# Designing a minibinder for a Microbulbifer DNA-methyltransferase

How can a small helical protein grip a site where greasy side chains lie among charges and backbone polar groups? It must cover the hydrophobic surface without crowding it or burying unpaired polar atoms. That is the problem posed by this DNA-methyltransferase from Microbulbifer, whose sequence here may represent just one domain.

Target: MEFKKFSIGNVTLYQGDALAVLSSLTEQSIGAVITDPPYASSGASALTKAIAPSKKYVQSGQKKSYPEFQGENRDQRSFCFWSTLWASECYRIAKDGAPICVFSDWRQLPTTTDYLQAGGFTFNGIVPWDKTESTRPAKGRFRAQAEYIVWGFKGRCVTEKNPVYLAGSVRARVNPKEKLHMTGKPIAVMDHIIKIVPPGETVIDPFMGSGSTGVSAINAGLSFTGIEASPEYFALAKERLIEAYKAYTEEGA

Starting binder, 85 residues: QRKLSPKELAEAKKQNKALLNHAAALLRRLAKKVKDLDPELYKQLKDQIAIAEKMAEKAENPVDIIPSMYSLVVQSWRVIKEAAQ

Predicted complex (target, then binder):
Amino acid sequence: MEFKKFSIGNVTLYQGDALAVLSSLTEQSIGAVITDPPYASSGASALTKAIAPSKKYVQSGQKKSYPEFQGENRDQRSFCFWSTLWASECYRIAKDGAPICVFSDWRQLPTTTDYLQAGGFTFNGIVPWDKTESTRPAKGRFRAQAEYIVWGFKGRCVTEKNPVYLAGSVRARVNPKEKLHMTGKPIAVMDHIIKIVPPGETVIDPFMGSGSTGVSAINAGLSFTGIEASPEYFALAKERLIEAYKAYTEEGA
Amino acid sequence: QRKLSPKELAEAKKQNKALLNHAAALLRRLAKKVKDLDPELYKQLKDQIAIAEKMAEKAENPVDIIPSMYSLVVQSWRVIKEAAQ
Repeated sequence: MEFKKFSIGNVTLYQGDALAVLSSLTEQSIGAVITDPPYASSGASALTKAIAPSKKYVQSGQKKSYPEFQGENRDQRSFCFWSTLWASECYRIAKDGAPICVFSDWRQLPTTTDYLQAGGFTFNGIVPWDKTESTRPAKGRFRAQAEYIVWGFKGRCVTEKNPVYLAGSVRARVNPKEKLHMTGKPIAVMDHIIKIVPPGETVIDPFMGSGSTGVSAINAGLSFTGIEASPEYFALAKERLIEAYKAYTEEGA
Repeated sequence: QRKLSPKELAEAKKQNKALLNHAAALLRRLAKKVKDLDPELYKQLKDQIAIAEKMAEKAENPVDIIPSMYSLVVQSWRVIKEAAQ
């Protein structure tokens, strides 16, 4: 009752709170977690998440904040624990050996590695994403050129299911296209990361945003489950994922 | 910290209650898995669940019990994973 469901083929989308939806899902039903969750923020940024997607996408790379609790130090501890809750729900619903990949910037990197482990997953490493020289230069400082994918597994990797050798870093610039309905992680980054998922599995993204994970999952022939609380982002992701699904199935037919 | 508007305060209480309810649900699932593995941890989980549920009824700010809940989640998964090896 608290969330809406949409399905097309092997793509299932939920509009609702991530924790509420995750807690309703069946144990050991999902083959991978790939997600770009909200970050902890200072107090003002929680108010900006009501900004319409078109306005938000004028400035590429902006990210929703997690729900705020009071106090700056309290906000970081609450964020880490809130993240531990959704990571634990992901751990519960994941199959043994399922990979998890969580996007993070440098600010959230220590917290991301912590809550992935507190949630139950093993921590196996960090894949840096080099956004290239297309990022904004900074006088007297290092350019904030990298983002990160923190990854691991539920238990041990099952190499027989997916015997791949994957690069430990990825270089891809942020797409400089004209204003679009949305911005998100480049598809090239998502297409690299998605290869860690065993064939035939379902990928879940509890914070799907603009749907980039879902597009890459569909194009890789995988099943996808996405969750998004924002009606505006949900509508954009749904439209994008329906188009990707139809394109994939029509070309394959 | 700046004052919250009435709308922001209502949203914060809604989020407090949601966090506490989700935390209690997770702790309850962990308690079920831990019950026969570590009885002392099980008791601590049960006590923490009761506190979280009482706070959820009043939509209280969870911040003061977050360290305890976090520690119990970490300990519980450690026990569960060790038992599975």

Nothing here is measured in a lab: the structures are computed, and each effect is judged from the modelled interface.

The binder's first and third helices meet the target around its Phe81, Leu85 and Ala118. Each candidate mutates the parent sequence, the best binder so far, and replaces it only after a predicted gain.

## Ala23 to Val, Trp77 to Met

Problem: Binder Ala23 touches target Phe81 and Leu85. Binder Trp77 lies against target Ser88, Tyr91, Gly119 and Gly120, hydrogen bonding to Ser88 and the Gly119 backbone. What do valine and methionine do here?

Solution: They bring a large predicted loss. The binder docks differently, with Val23 keeping alanine's partners and Met77 reaching only target Gln117 and Ala118. Losing tryptophan's broad ring and hydrogen bonds probably hurts, though valine may contribute.

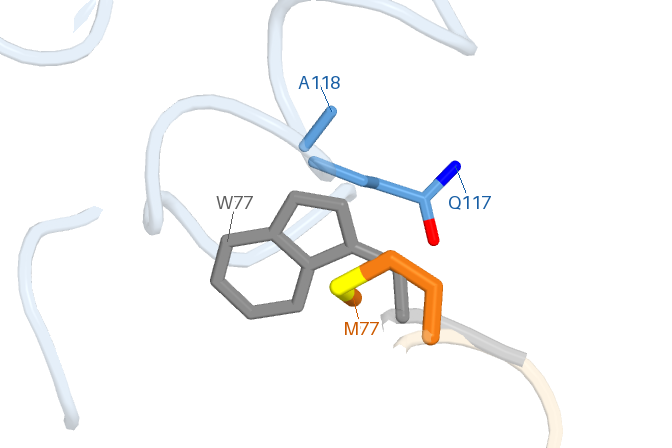
Trp77 to Met near target Gln117 and Ala118, with the old binder overlaid on the new pose; old side chains are gray, new ones orange and target residues blue. Only one of the repeated predictions is pictured each time, with dashes for its possible hydrogen bonds; the description keeps to bonds found in a majority of the models.

## Leu26 to Trp, Arg29 to Lys

Problem: Binder Leu26 rests on target Leu85 and Ser88, while binder Arg29 forms a salt bridge with target Glu89, close to positive Arg92. How do a larger ring and another cation fare?

Solution: The predicted loss is large. Trp26 additionally reaches target Gly119 and the binder shifts. Lys29 lacks the bridge but remains near target Arg92, so both crowding and uncompensated repulsion are plausible.

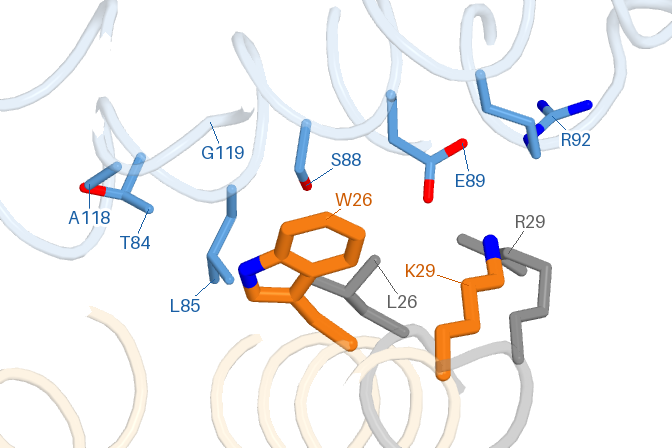
Leu26 to Trp and Arg29 to Lys near target Leu85, Ser88, Glu89, Arg92 and Gly119.

## Arg2 to Lys, Tyr42 to His

Problem: Binder Arg2 grazes target Leu47, and binder Tyr42, in the second helix, has no lasting target contact. What follows from mutating both?

Solution: A large predicted gain makes this candidate the parent sequence. Neither new residue holds a target contact. The binder resettles: its Val73 replaces Val74 against target Ala118, and its Trp77 hydrogen bonds to that alanine's backbone. The effect seems indirect and cannot be assigned to either mutation.

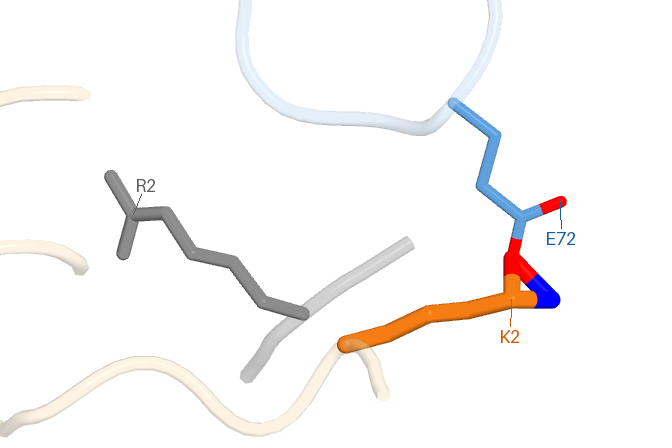
Arg2 to Lys with target Glu72, the old binder overlaid on the new pose.

## Gln15 to Gly, Ala23 to Ile

Problem: Binder Gln15 brushes target Pro67, Glu68 and Phe69, and binder Ala23 now touches only Phe81. What happens when one shrinks and the other grows?

Solution: The result is a predicted loss. Ile23 adds target Leu85, but the binder moves, and its Lys81 loses a hydrogen bond to the target Gly120 backbone. Branching at 23 may fit poorly, or glycine, now without contacts, may loosen the helix.

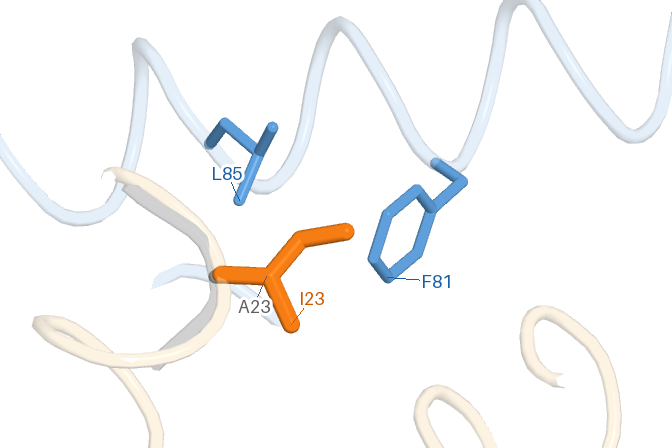
Ala23 to Ile beside target Phe81 and Leu85, the old binder overlaid on the new pose.

## Leu19 to Arg, Asn61 to Lys

Problem: Binder Leu19 contacts target Phe69 and Phe81, and the binder's loop residue Asn61 hydrogen bonds to the target Gln70 backbone. How do two positive charges compare?

Solution: The prediction is essentially unchanged. Lys61 loses contact, while binder Arg19, Pro62 and Ile66 meet target Trp82, perhaps compensating.

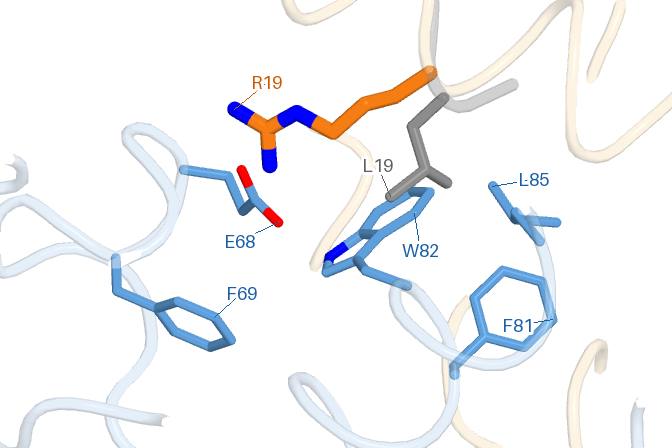
Leu19 to Arg near target Phe69, Phe81, Trp82 and Leu85.

## Leu4 to Asn, Ile66 to Tyr

Problem: Binder Leu4 skims target Gln70, and binder Ile66 sits against target Ser78 and Phe81. Does the swap to asparagine and tyrosine matter?

Solution: Neither gain nor loss is predicted. Asn4 has no stable partner, and Tyr66 keeps isoleucine's, suggesting that position 66 has room for a ring.

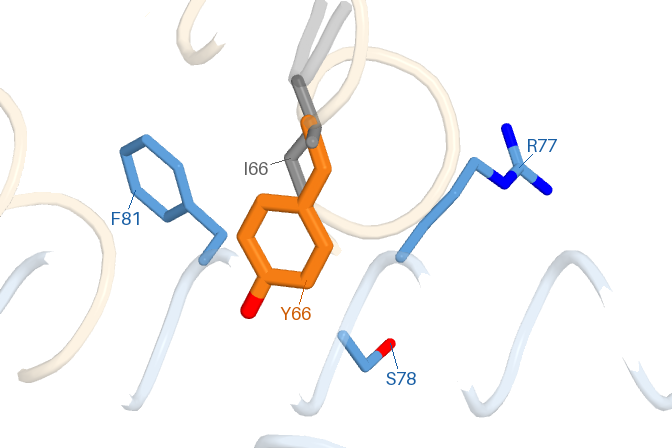
Ile66 to Tyr beside target Arg77, Ser78 and Phe81.

## Leu19 to Met, Leu26 to Ser

Problem: Binder Leu19 meets target Phe69 and Phe81, and binder Leu26 covers target Leu85 and Ser88. What comes of replacing both leucines?

Solution: The candidate is predicted to match the parent sequence. Met19 contacts target Phe81 and Trp82, Ser26 hydrogen bonds to target Ser88, and binder Ala23 regains Leu85. These may offset the lost leucine packing.

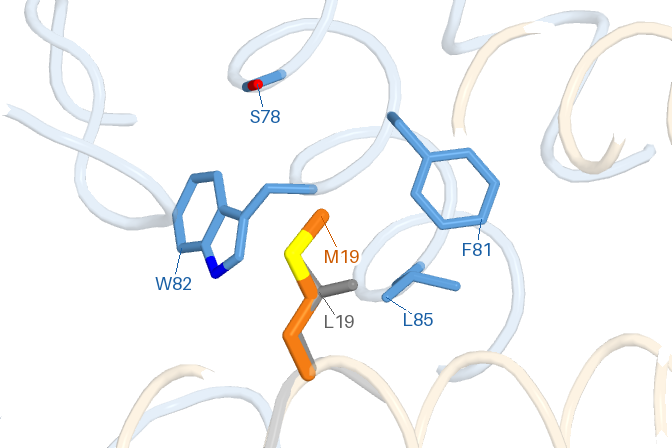
Leu19 to Met near target Phe81, Trp82 and Leu85, the old binder overlaid on the new pose.

## Asn61 to Asp, Val73 to Leu

Problem: Binder Asn61 bonds to the target Gln70 backbone, and binder Val73 touches target Ala118. How does the interface respond to an acid and a longer side chain?

Solution: It suffers a large predicted loss. Asp61 loses contact, and Leu73 lies on target Phe81 and Thr84 as the binder shifts. Since Lys61 also gives up the hydrogen bond without evident cost, extra bulk at 73 or the new negative charge is the likelier cause.

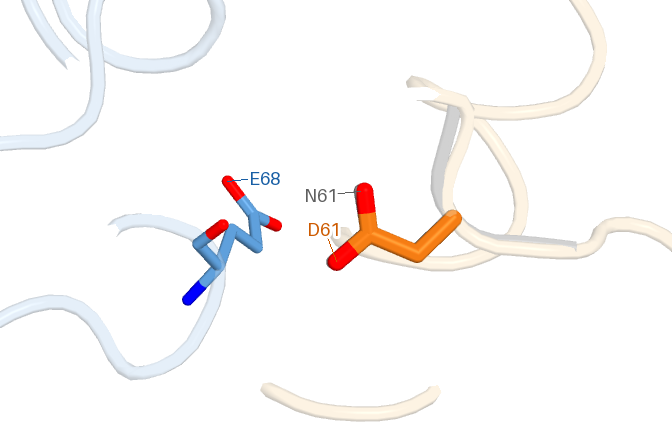
Asn61 to Asp with target Glu68, the old binder overlaid on the new pose.

## Asn61 to Ala, Val73 to Gln

Problem: With the same starting partners, target Gln70 and Ala118, what if binder 61 becomes small and 73 polar?

Solution: A loss is predicted. Ala61 touches target Ile51 and Gln73 hydrogen bonds to target Thr84, but binder Leu19, Leu26 and Ile66 each lose a packing partner. A longer residue at 73 may disturb the surrounding fit.

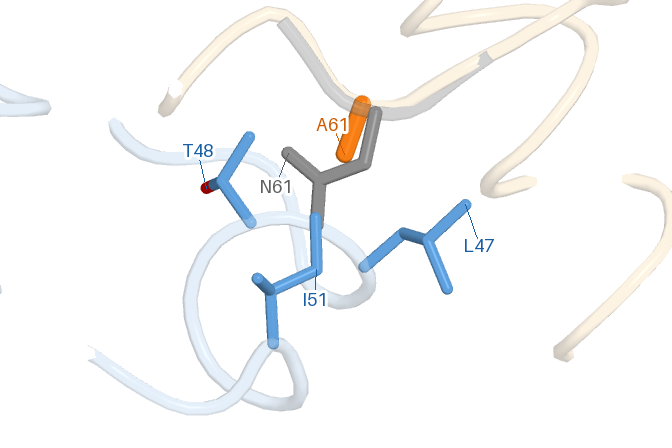
Asn61 to Ala near target Leu47, Thr48 and Ile51, the old binder overlaid on the new pose.

## Arg29 to Gln, Pro62 to Glu

Problem: Binder Arg29 pairs with target Glu89 and leans on Arg92, whereas binder Pro62 has no regular partner. What do glutamine and glutamate offer?

Solution: They yield a predicted loss. Gln29 only grazes arginine's partners, and Glu62 brushes target Ser78. The missing salt bridge may be responsible, as may a loop deprived of proline's rigidity.

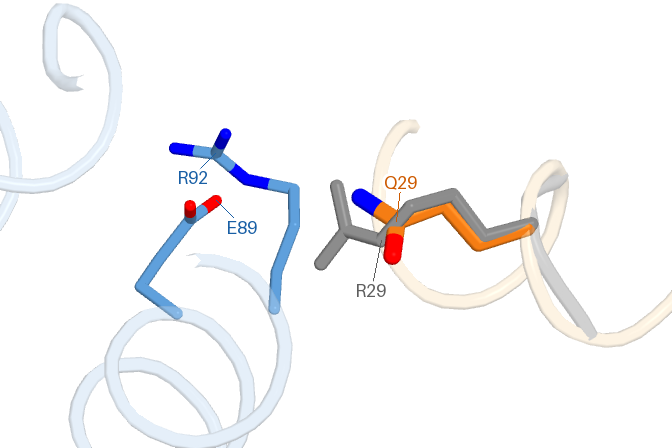
Arg29 to Gln beside target Glu89 and Arg92, the old binder overlaid on the new pose.

## Ile66 to Leu, Tyr70 to Arg

Problem: Binder Ile66 contacts target Ser78 and Phe81, and binder Tyr70 spans target Cys80, Phe81 and Ala118. How do leucine and arginine serve?

Solution: This pair gives a predicted loss. Leu66 adds target Arg77, and Arg70 keeps Phe81 while forming a salt bridge with target Asp114. However, binder positions 70, 73 and 77 all lose interactions with target Ala118, which probably outweighs the bridge.

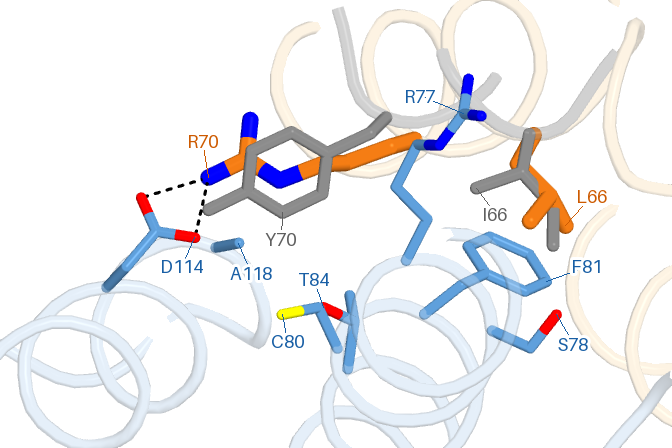
Ile66 to Leu and Tyr70 to Arg near target Arg77, Ser78, Phe81, Asp114 and Ala118.

## Ala12 to Val, Gln48 to Met

Problem: Binder Ala12 touches target Gln70, while binder Gln48 makes no persistent target contact. What is the effect of making both more hydrophobic?

Solution: A gain is predicted, and this becomes the parent sequence. The binder shifts, but neither new residue stays in touch with the target, so the contacts leave the gain unexplained.

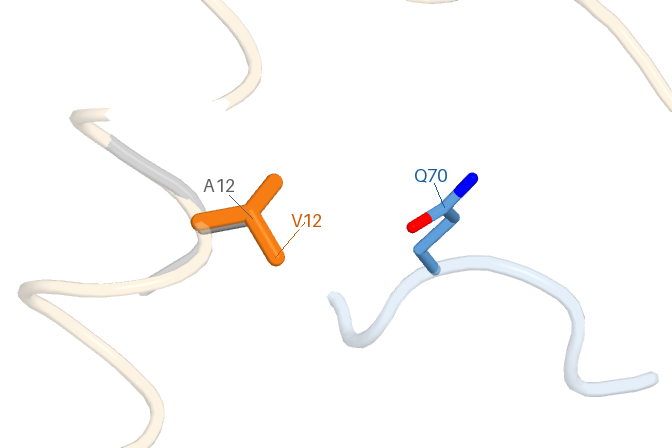
Ala12 to Val with target Gln70.

## Pro67 to Asp, Val73 to Thr

Problem: Binder Pro67 grazes target Arg77, and binder Val73 rests on target Ala118. What do two polar replacements change?

Solution: The prediction stays level. Asp67 forms a salt bridge with target Arg77, while Thr73 only brushes target Phe81, Thr84 and Ala118. Threonine's valine-like size may make it tolerable, or the bridge may offset looser packing.

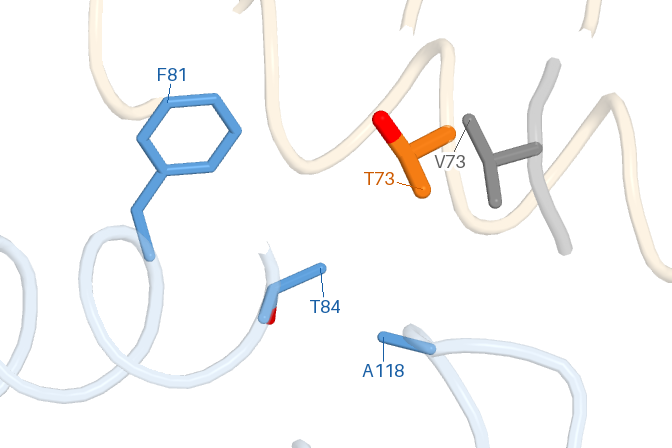
Val73 to Thr near target Phe81, Thr84 and Ala118.

## Leu19 to Phe, Asn61 to Ser

Problem: In the current parent sequence, Leu19 contacts target Phe81 and Asn61 has no steady partner. How do phenylalanine and serine fare?

Solution: No real change is predicted. Phe19 spreads over target Leu47, Phe81, Trp82 and Leu85, and Ser61 skims Ile51. Broader contact evidently need not improve a design.

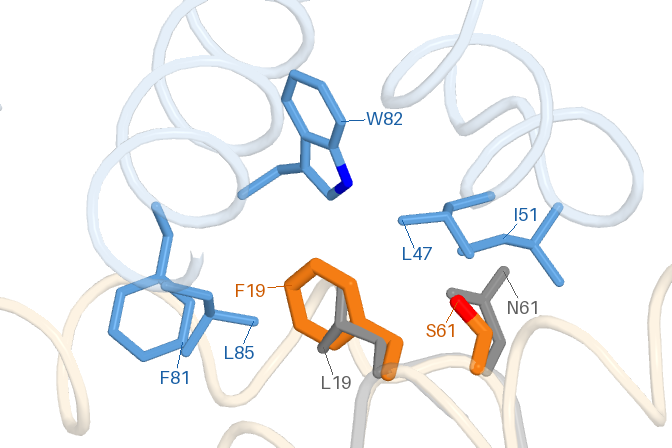
Leu19 to Phe and Asn61 to Ser near target Leu47, Ile51, Phe81, Trp82 and Leu85, the old binder overlaid on the new pose.

## Leu19 to Gln, Pro62 to Glu

Problem: Binder Leu19 lies on target Phe81, and binder Pro62 lacks a lasting contact. What happens when both turn polar?

Solution: The candidate shows a predicted loss. Gln19 moves to target Ser45, which Glu62 also grazes, and binder Lys81 loses its bond to target Gly120. Unlike arginine, methionine and phenylalanine, Gln19 contacts no aromatic residue, which may matter. Glu62 is also suspect, since both candidates carrying it lose ground.

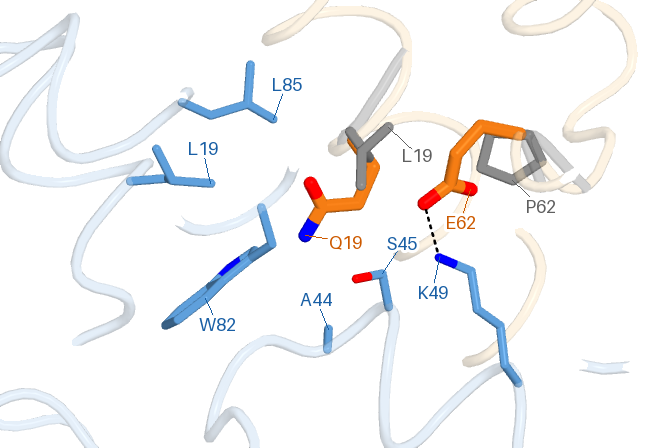
Leu19 to Gln and Pro62 to Glu near target Ser45, Trp82 and Leu85, the old binder overlaid on the new pose.

## What this target wants from a binder

The best design carries Arg2 to Lys, Ala12 to Val, Tyr42 to His and Gln48 to Met. It shows a large predicted gain over the start and a confidently modelled interface, although none of these new residues steadily touches the target.

Final binder: QKKLSPKELAEVKKQNKALLNHAAALLRRLAKKVKDLDPELHKQLKDMIAIAEKMAEKAENPVDIIPSMYSLVVQSWRVIKEAAQ

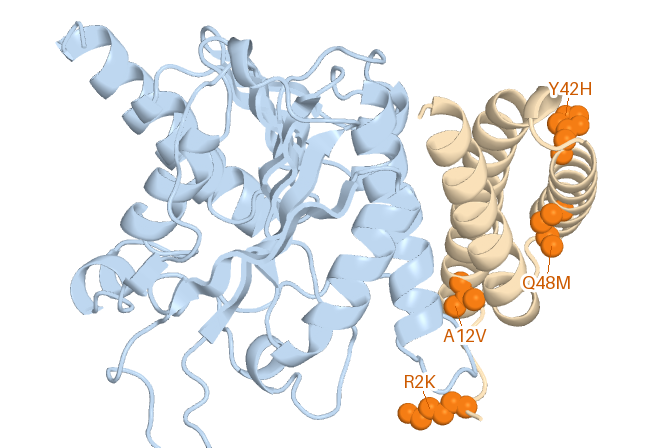
The final complex, with the target pale blue, the binder pale orange and side chains that differ from the start as orange spheres.

Because the mutations come in pairs, lessons about single positions are inferences. The predictions favor hydrophobic cover of target Phe81 by binder Leu19, Ala23, Ile66, Met69 and Tyr70, with binder Leu26 over target Leu85 and Ser88. Position 19 appears to accept several side chains that reach the target's aromatic rings, 66 tolerates tyrosine, and 26 can accommodate serine.

Around target Ala118, they favor the binder's aromatic Tyr70, compact Val73 and Trp77, whose ring also covers target Tyr91, Gly119 and Gly120. Binder Trp77 and Lys81 supply hydrogen bonds to the target backbone, His22 bonds to target Ser23, and Arg29 pairs with target Glu89.

The predictions argue against branched residues at binder position 23, tryptophan at 26, longer side chains at 73, glutamate at 62, and giving up Arg29, Tyr70 or Trp77. They favor preserving this contact face while exploring positions outside it.